# Fitting a nanobody to a YlxR domain

The target is a YlxR domain-containing protein from Microbacteriaceae, and the binder is a 119-residue nanobody. Structures and binding outcomes alike are computed, with no experiment behind them.

Target: MELHRPGVSSCRVVTIRTCLGCRARTEPAHLVRIAARDGQAVIDPDRRLPGRGAWVHPTQRCVERAMRALPRALRQRHLDASPIERWALDGLDPSPDRRNERHMDN

Starting design: QVQLVESGGGLVQAGGSLRLSCAASGIGDELIRIGWYRQAPGKERELVAGISNLFGRTYYADSVKGRFTISRDNAKNTVYLQMNSLKPEDTAVYYCAAHPILRRELQYWGQGTQVTVSS

A model of the two together, with the target as the first chain:
Amino acid sequence: MELHRPGVSSCRVVTIRTCLGCRARTEPAHLVRIAARDGQAVIDPDRRLPGRGAWVHPTQRCVERAMRALPRALRQRHLDASPIERWALDGLDPSPDRRNERHMDN
Amino acid sequence: QVQLVESGGGLVQAGGSLRLSCAASGIGDELIRIGWYRQAPGKERELVAGISNLFGRTYYADSVKGRFTISRDNAKNTVYLQMNSLKPEDTAVYYCAAHPILRRELQYWGQGTQVTVSS
């Protein structure tokens, strides 16, 4: 709750990013950031990697379409996208960790 | 809400085949990985095979390579595990799990289906 309004804008600047896959403009909350690191394209889900980023809807169609445009978007003449391909399986964890938020009992 | 329902388990003789199904709902077009896991009595749950809806990538544990095949039917939102040349050591409860790619801490699990391979 804003208690004092002078000099405090109630209008937050809404950053708009363009999805590299489908070219739609939307808020960053709907997109995943891809950055270049040592000539490699990496997924940056926490948005902590330095440098230029590309933004992509987290869907099969948009990510696959974006792959062709990544070198230009990241200003990388030679870009290795294998980290993105490996990332497609990296979350398969044999651990019995129960981080599932779905309720078991209705 | 993501829900996973396994089916296709049962009793089979060594050398036989079974096909497990994992019907997924509530996923939409989200990037996910579906994994088949198994847990034998007294053992920890282990990843057997996996597939993602990105680039068609698959994974197989060494113990099942050449015998098991994972596949996906996007129209039905269903992932299959074809298990051939079954051995008694494949006996376990088999679980399907979904792992959202962007929400890495989340996992959704099915209830499991028993596979029993008799010698």

Numbering is sequential along each chain, without antibody-specific conventions. The binder's CDR1 sits by the target's Pro58–Gln60, CDR2 lies against the helices carrying Val63, Met67 and Ile84, and CDR3 reaches Trp87 and Leu92. All mutations are in the binder. Each design is built from and compared with the baseline, the best design so far.

## Design 1

Problem: Leu54 in CDR2 touches the target's Val63, Trp87 and Ala88. Is L54Y a predicted gain-of-affinity mutation?

Solution: No, predicted affinity falls, and no reliable binding arrangement emerges. Tyrosine may be too bulky or polar for this hydrophobic spot.

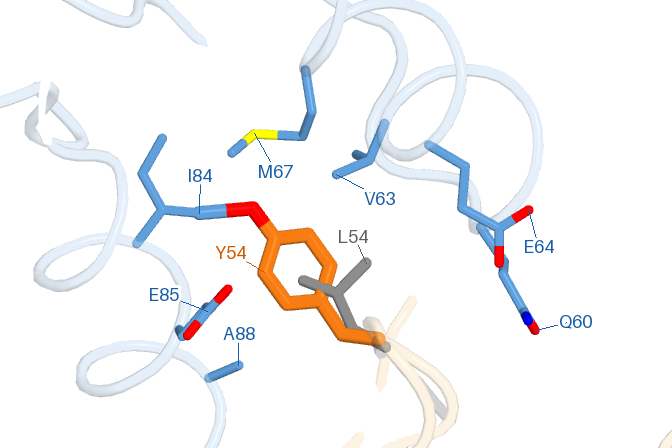
L54Y near the target's Val63 and Ala88, with the old side chain gray, the new one orange and target residues blue. In every panel, a dashed line is a polar contact in that particular model; the text counts only contacts that most of the models share.

## Design 2

Problem: Leu31 in CDR1 meets the target's Pro58–Gln60 and Trp87; Phe55 in CDR2 meets its Glu64, Met67, Ile84 and Glu85. What is the predicted binding consequence of L31H with F55I?

Solution: Decline. The binder's placement becomes uncertain. Isoleucine may cover the helices less well than a ring, though either mutation could be responsible.

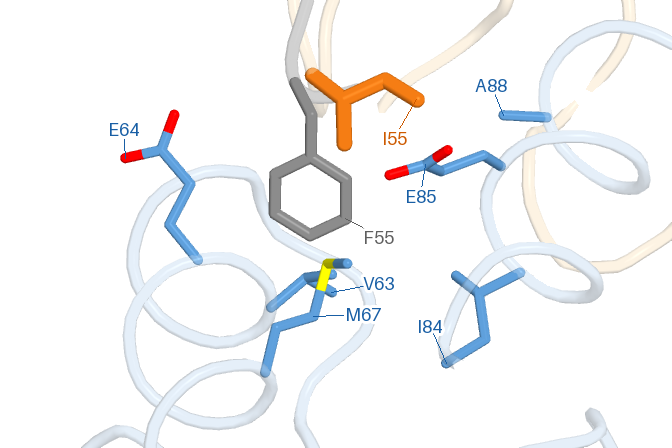
F55I near the target's Met67, Ile84 and Glu85.

## Design 3

Problem: L54Y, at the contact with the target's Val63, is paired with L106F, at a CDR3 position without steady contact. Is the pair predicted to help, hurt or be neutral?

Solution: It hurts, leaving no dependable model of the complex. L54Y alone could account for that.

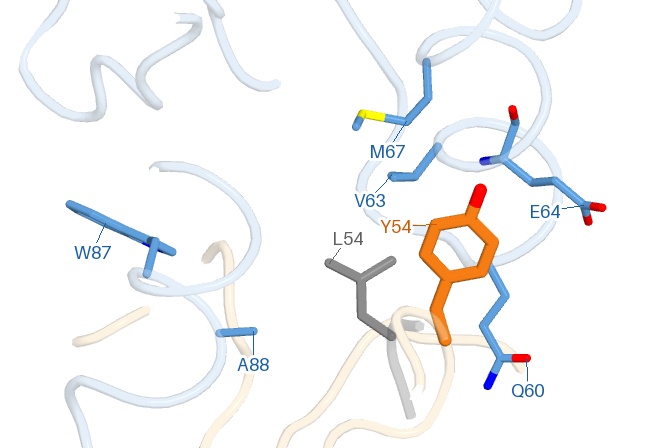
L54Y near the target's Val63, Trp87 and Ala88.

## Design 4

Problem: Asp29 in CDR1 touches the target's Thr59, and His99 in CDR3 its Leu92. Should we expect D29S with H99W to boost binding?

Solution: No, expect a decline. The binder finds no convincing position. Tryptophan might crowd the target's loop, but the mutations' effects cannot be separated.

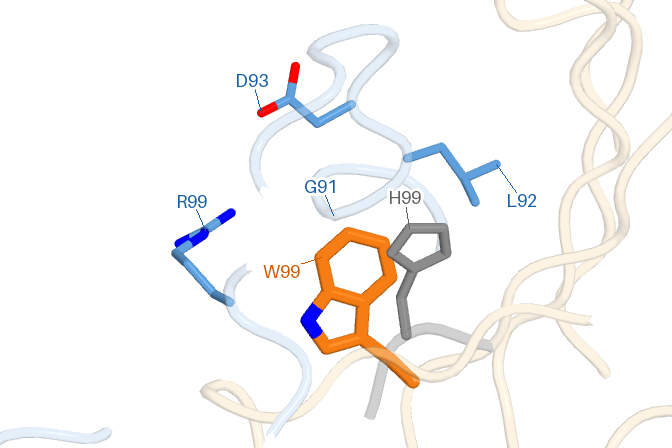
H99W, laid onto the baseline's pose, near the target's Gly91, Leu92 and Asp93.

## Design 5

Problem: Arg33 in CDR1 hydrogen-bonds to the target's backbone at Trp87 and Ala88, while Thr58 in CDR2 grazes its Leu89. Does R33I with T58F raise predicted affinity?

Solution: No, it is about unchanged. Ile33 touches the target's Ala88 and Leu92 without those bonds, and Phe58 makes no lasting contact. The binder repositions, and its Arg104 bonds to the target's Trp87 backbone, perhaps compensating.

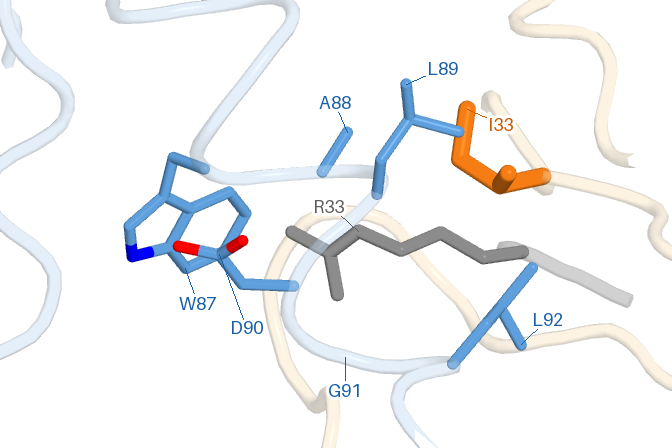
R33I near the target's Trp87, Ala88 and Leu92.

## Design 6

Problem: Leu31 rests against the target's Pro58–Gln60 and Trp87. What effect on binding is predicted for L31I?

Solution: None. Ile31 keeps the target's Pro58 and Thr59 and adds a backbone hydrogen bond with Pro58, possibly offsetting the lost contacts with Gln60 and Trp87.

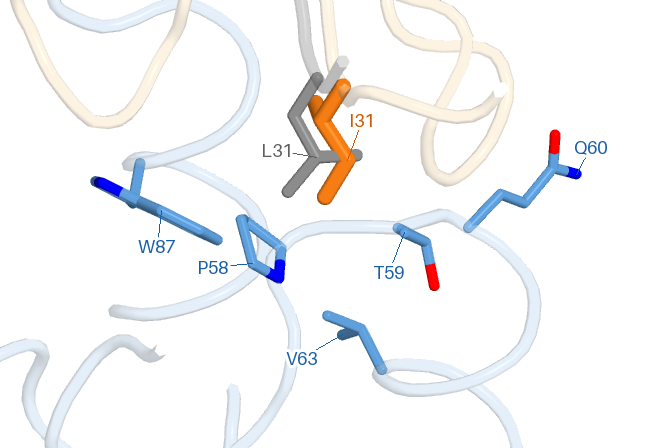
L31I near the target's Pro58, Thr59 and Gln60.

## Design 7

Problem: Phe55 lies across the target's Glu64, Met67, Ile84 and Glu85. Rate F55L for predicted binding: helps, hurts or neutral?

Solution: Hurts. No trustworthy arrangement is found. Leucine is also hydrophobic, so phenylalanine's size and flat shape probably matter.

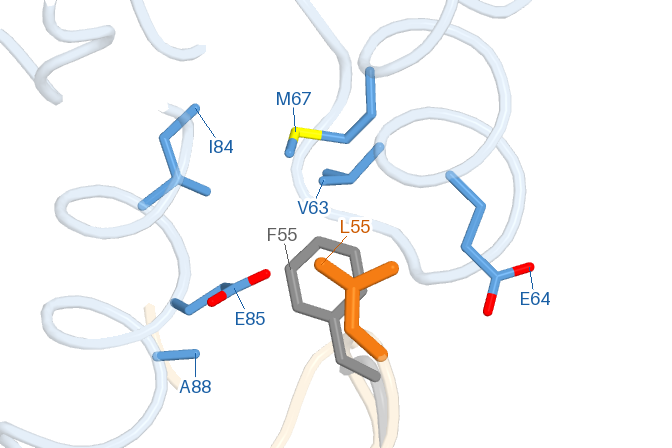
F55L near the target's Glu64, Met67 and Ile84.

## Design 8

Problem: Leu31 contacts the target's Pro58–Gln60 and Trp87, while Tyr108 in CDR3 only brushes its Asn100. Should we expect L31N with Y108H to boost binding?

Solution: No, expect little change. Asn31 hydrogen-bonds to the target's Pro58 backbone, and His108 has no steady partner. Polar bonding may make up for leucine's packing.

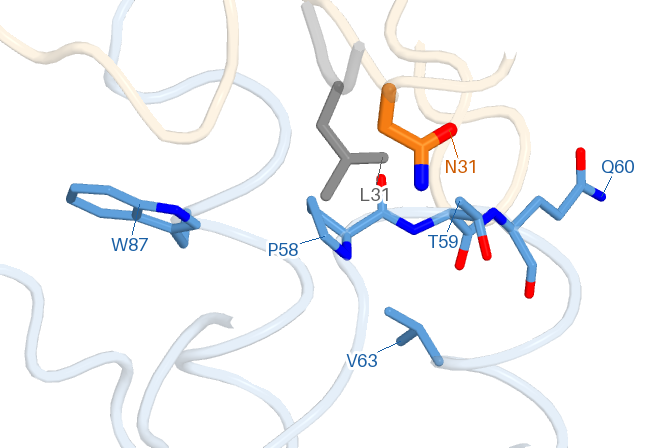
L31N near the target's Pro58 and Thr59.

## Design 9

Problem: Ser52 in CDR2 touches the target's Ala88, and Phe55 covers its Met67 and Ile84. Is S52N with F55W a predicted gain in affinity?

Solution: No, predicted affinity drops, and the docking becomes unreliable. Both side chains grow, so either might crowd the helices.

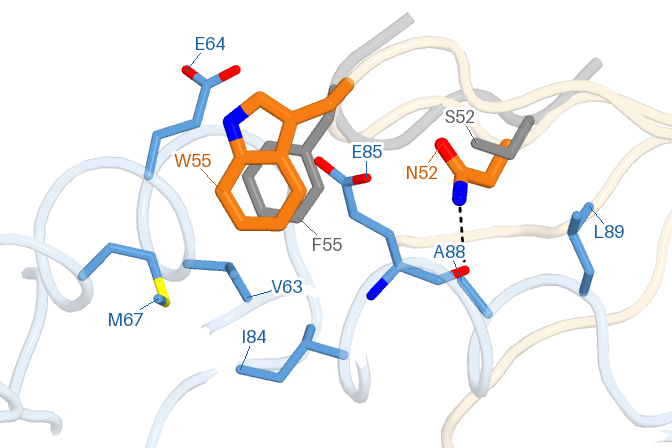
S52N and F55W near the target's Met67, Ile84 and Ala88.

## Design 10

Problem: Ile101 in CDR3 sits against the target's Trp87 and Ala88. What is the predicted binding consequence of I101L?

Solution: Improvement, and I101L enters the baseline. Leu101 keeps the same partners. The binder's Ser52 and Arg104 gain hydrogen bonds to the target's backbone, while Arg33 and Tyr37 lose such bonds. Leucine branches farther from the backbone and may fit better, though the contacts alone do not explain the gain.

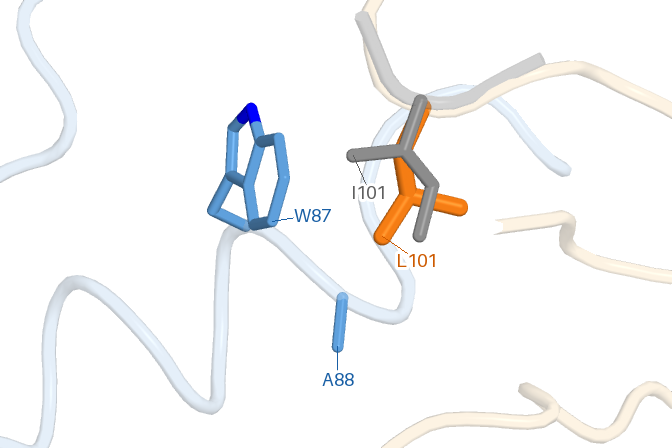
I101L beside the target's Trp87 and Ala88.

## Design 11

Problem: Arg57 in CDR2 touches the target's Leu89 and forms a salt bridge with its Glu85. Leu102 in CDR3 now meets the target's Val32, Pro58 and Trp87. Is R57S with L102F predicted to help, hurt or be neutral?

Solution: It helps, and both mutations are carried forward. The binder settles differently, with Ser57 keeping only the target's Leu89 and Phe102 retaining leucine's partners. The ring plausibly fills that hydrophobic patch better, but neither mutation is tested alone.

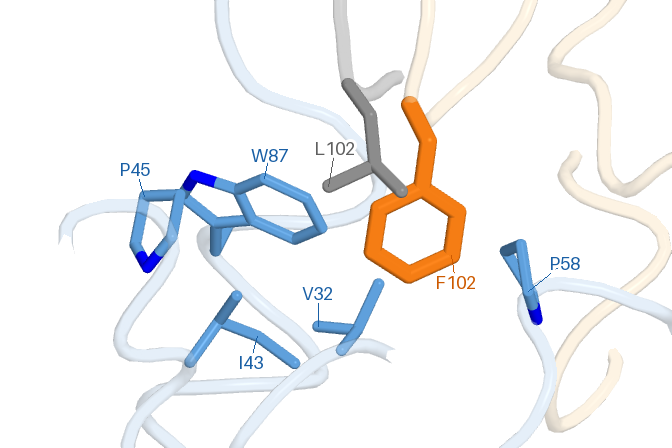
L102F near the target's Val32, Ile43, Pro58 and Trp87.

## Design 12

Problem: Leu54 now touches the target's Val63, and Phe102 its Val32, Pro58 and Trp87. Should we expect L54Y with F102Y to boost binding?

Solution: No, expect a large decline, with no credible placement. L54Y is already unfavorable alone; a hydroxyl in the hydrophobic patch around Phe102 may add to the cost.

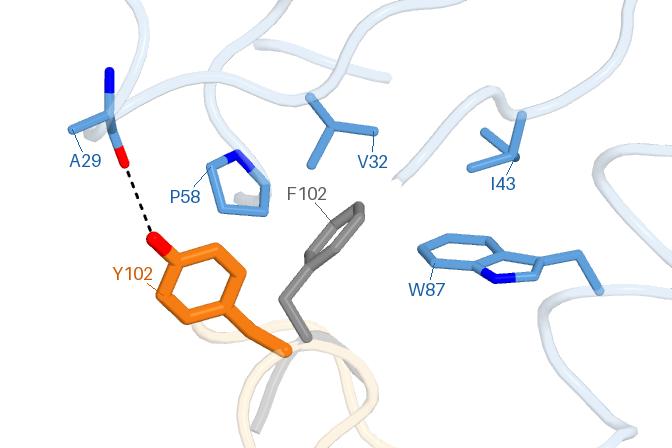
F102Y near the target's Val32, Ile43 and Trp87.

## Design 13

Problem: His99 leans on the target's Leu92. Is H99Q a predicted gain-of-affinity mutation?

Solution: No, predicted affinity stays about level. The binder moves, and Gln99 holds no steady contact, suggesting that histidine's contribution is small.

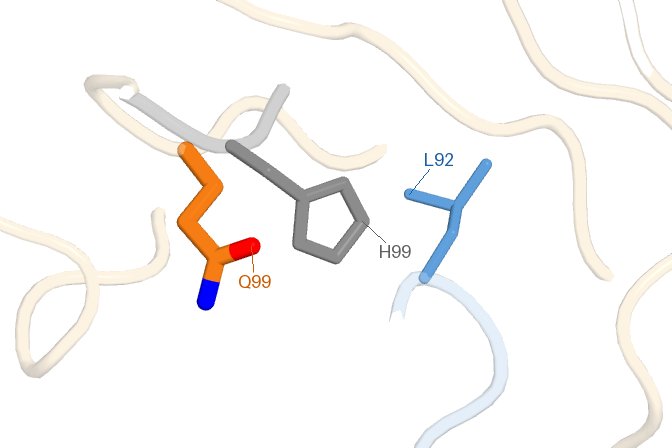
H99Q near the target's Leu92.

## Design 14

Problem: Phe55 contacts the target's Met67, Ile84 and Glu85, and Leu101 its Trp87 and Ala88. Briefly, what binding consequence is predicted for F55Y with L101T?

Solution: A steep decline. Tyr55 loses the target's Ile84, and Thr101 trades packing against its Trp87 for a backbone hydrogen bond. The binder shifts, and Arg33 and Arg104 release the target's Asp90 backbone. Added polarity at either hydrophobic contact could be the cause.

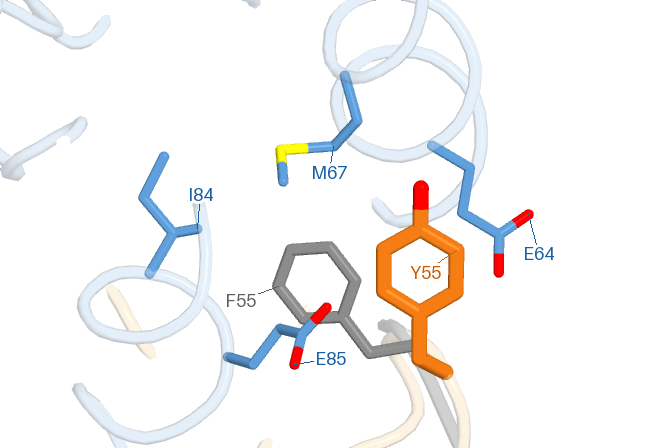
F55Y near the target's Met67, Ile84 and Glu85.

## Design 15

Problem: Tyr59 in CDR2 skims the target's Leu89, and Gln107 in CDR3 has no steady contact. Rate Y59R with Q107V for predicted binding: helps, hurts or neutral?

Solution: Helps, and both join the baseline. Arg59 hydrogen-bonds to the target's Leu89 backbone and forms a salt bridge with its Asp93, while Val107 remains unengaged. The arginine is the likelier contributor, although it is not tested separately.

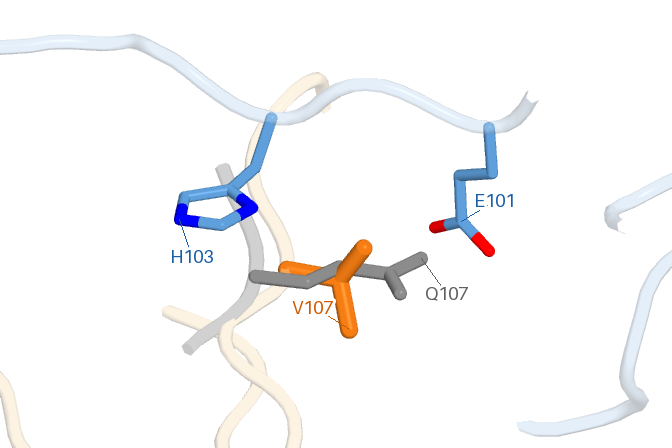
Q107V with the target's Glu101 and His103.

## Design 16

Problem: Leu31 now touches the target's Thr59, Gln60 and Val63. Should we expect L31A to boost binding?

Solution: No, expect a decline. Ala31 gains a backbone bond with the target's Pro58 but loses Gln60 and Val63, and the binder's Asp29 loses its hydrogen bond to the target's Arg61. Since isoleucine and asparagine are tolerated on the earlier baseline, alanine may simply be too small.

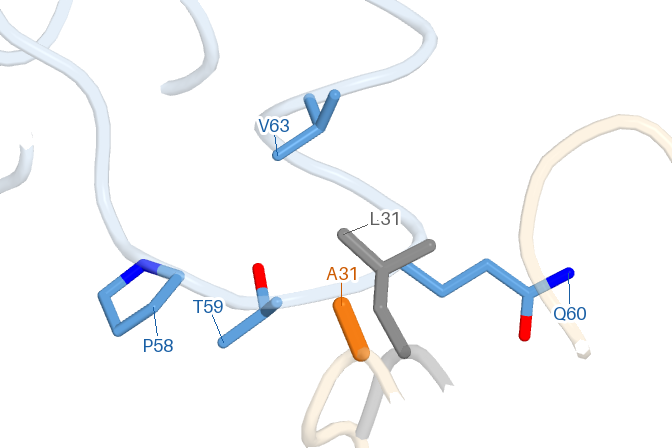
L31A near the target's Thr59, Gln60 and Val63.

## What the predictions favor

Design 15 is the best overall, carrying R57S, Y59R, I101L, L102F and Q107V. Its predicted binding is far better than the starting design's, with moderate confidence in the interface.

Final design: QVQLVESGGGLVQAGGSLRLSCAASGIGDELIRIGWYRQAPGKERELVAGISNLFGSTRYADSVKGRFTISRDNAKNTVYLQMNSLKPEDTAVYYCAAHPLFRRELVYWGQGTQVTVSS

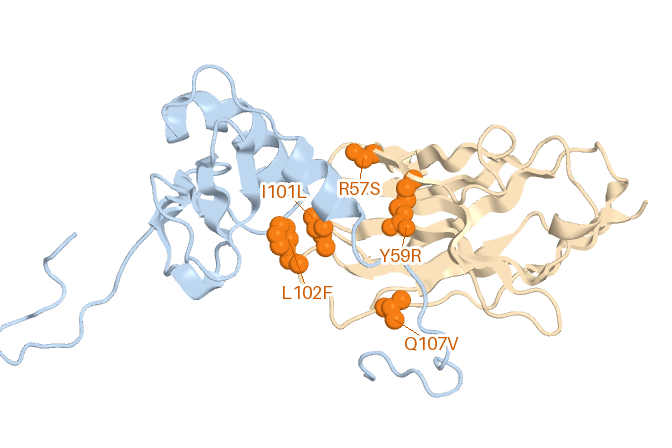
The final complex, with the target pale blue, the binder pale orange and side chains that differ from the start as orange spheres.

The predictions favor a hydrophobic center. The binder's Leu54 meets the target's Val63, Phe55 covers its Met67 and Ile84, Leu101 rests on its Trp87 and Ala88, and Phe102 lies among its Val32, Ile43, Pro58 and Trp87.

Around that center, polar side chains appear useful. The binder's Arg33, Arg59 and Arg104 bond to the target's backbone from Trp87 to Asp90, with Arg59 also pairing with Asp93. The binder's Asp29 pairs with the target's Arg61. Binder position 31 seems to need a medium-sized side chain, while isoleucine at 33 and glutamine at 99 are tolerated in the designs tried.

The predictions argue against tyrosine at binder position 54, alanine at 31 and replacing Phe55. Threonine at 101 and tyrosine at 102 also look risky, although each appears only alongside another mutation.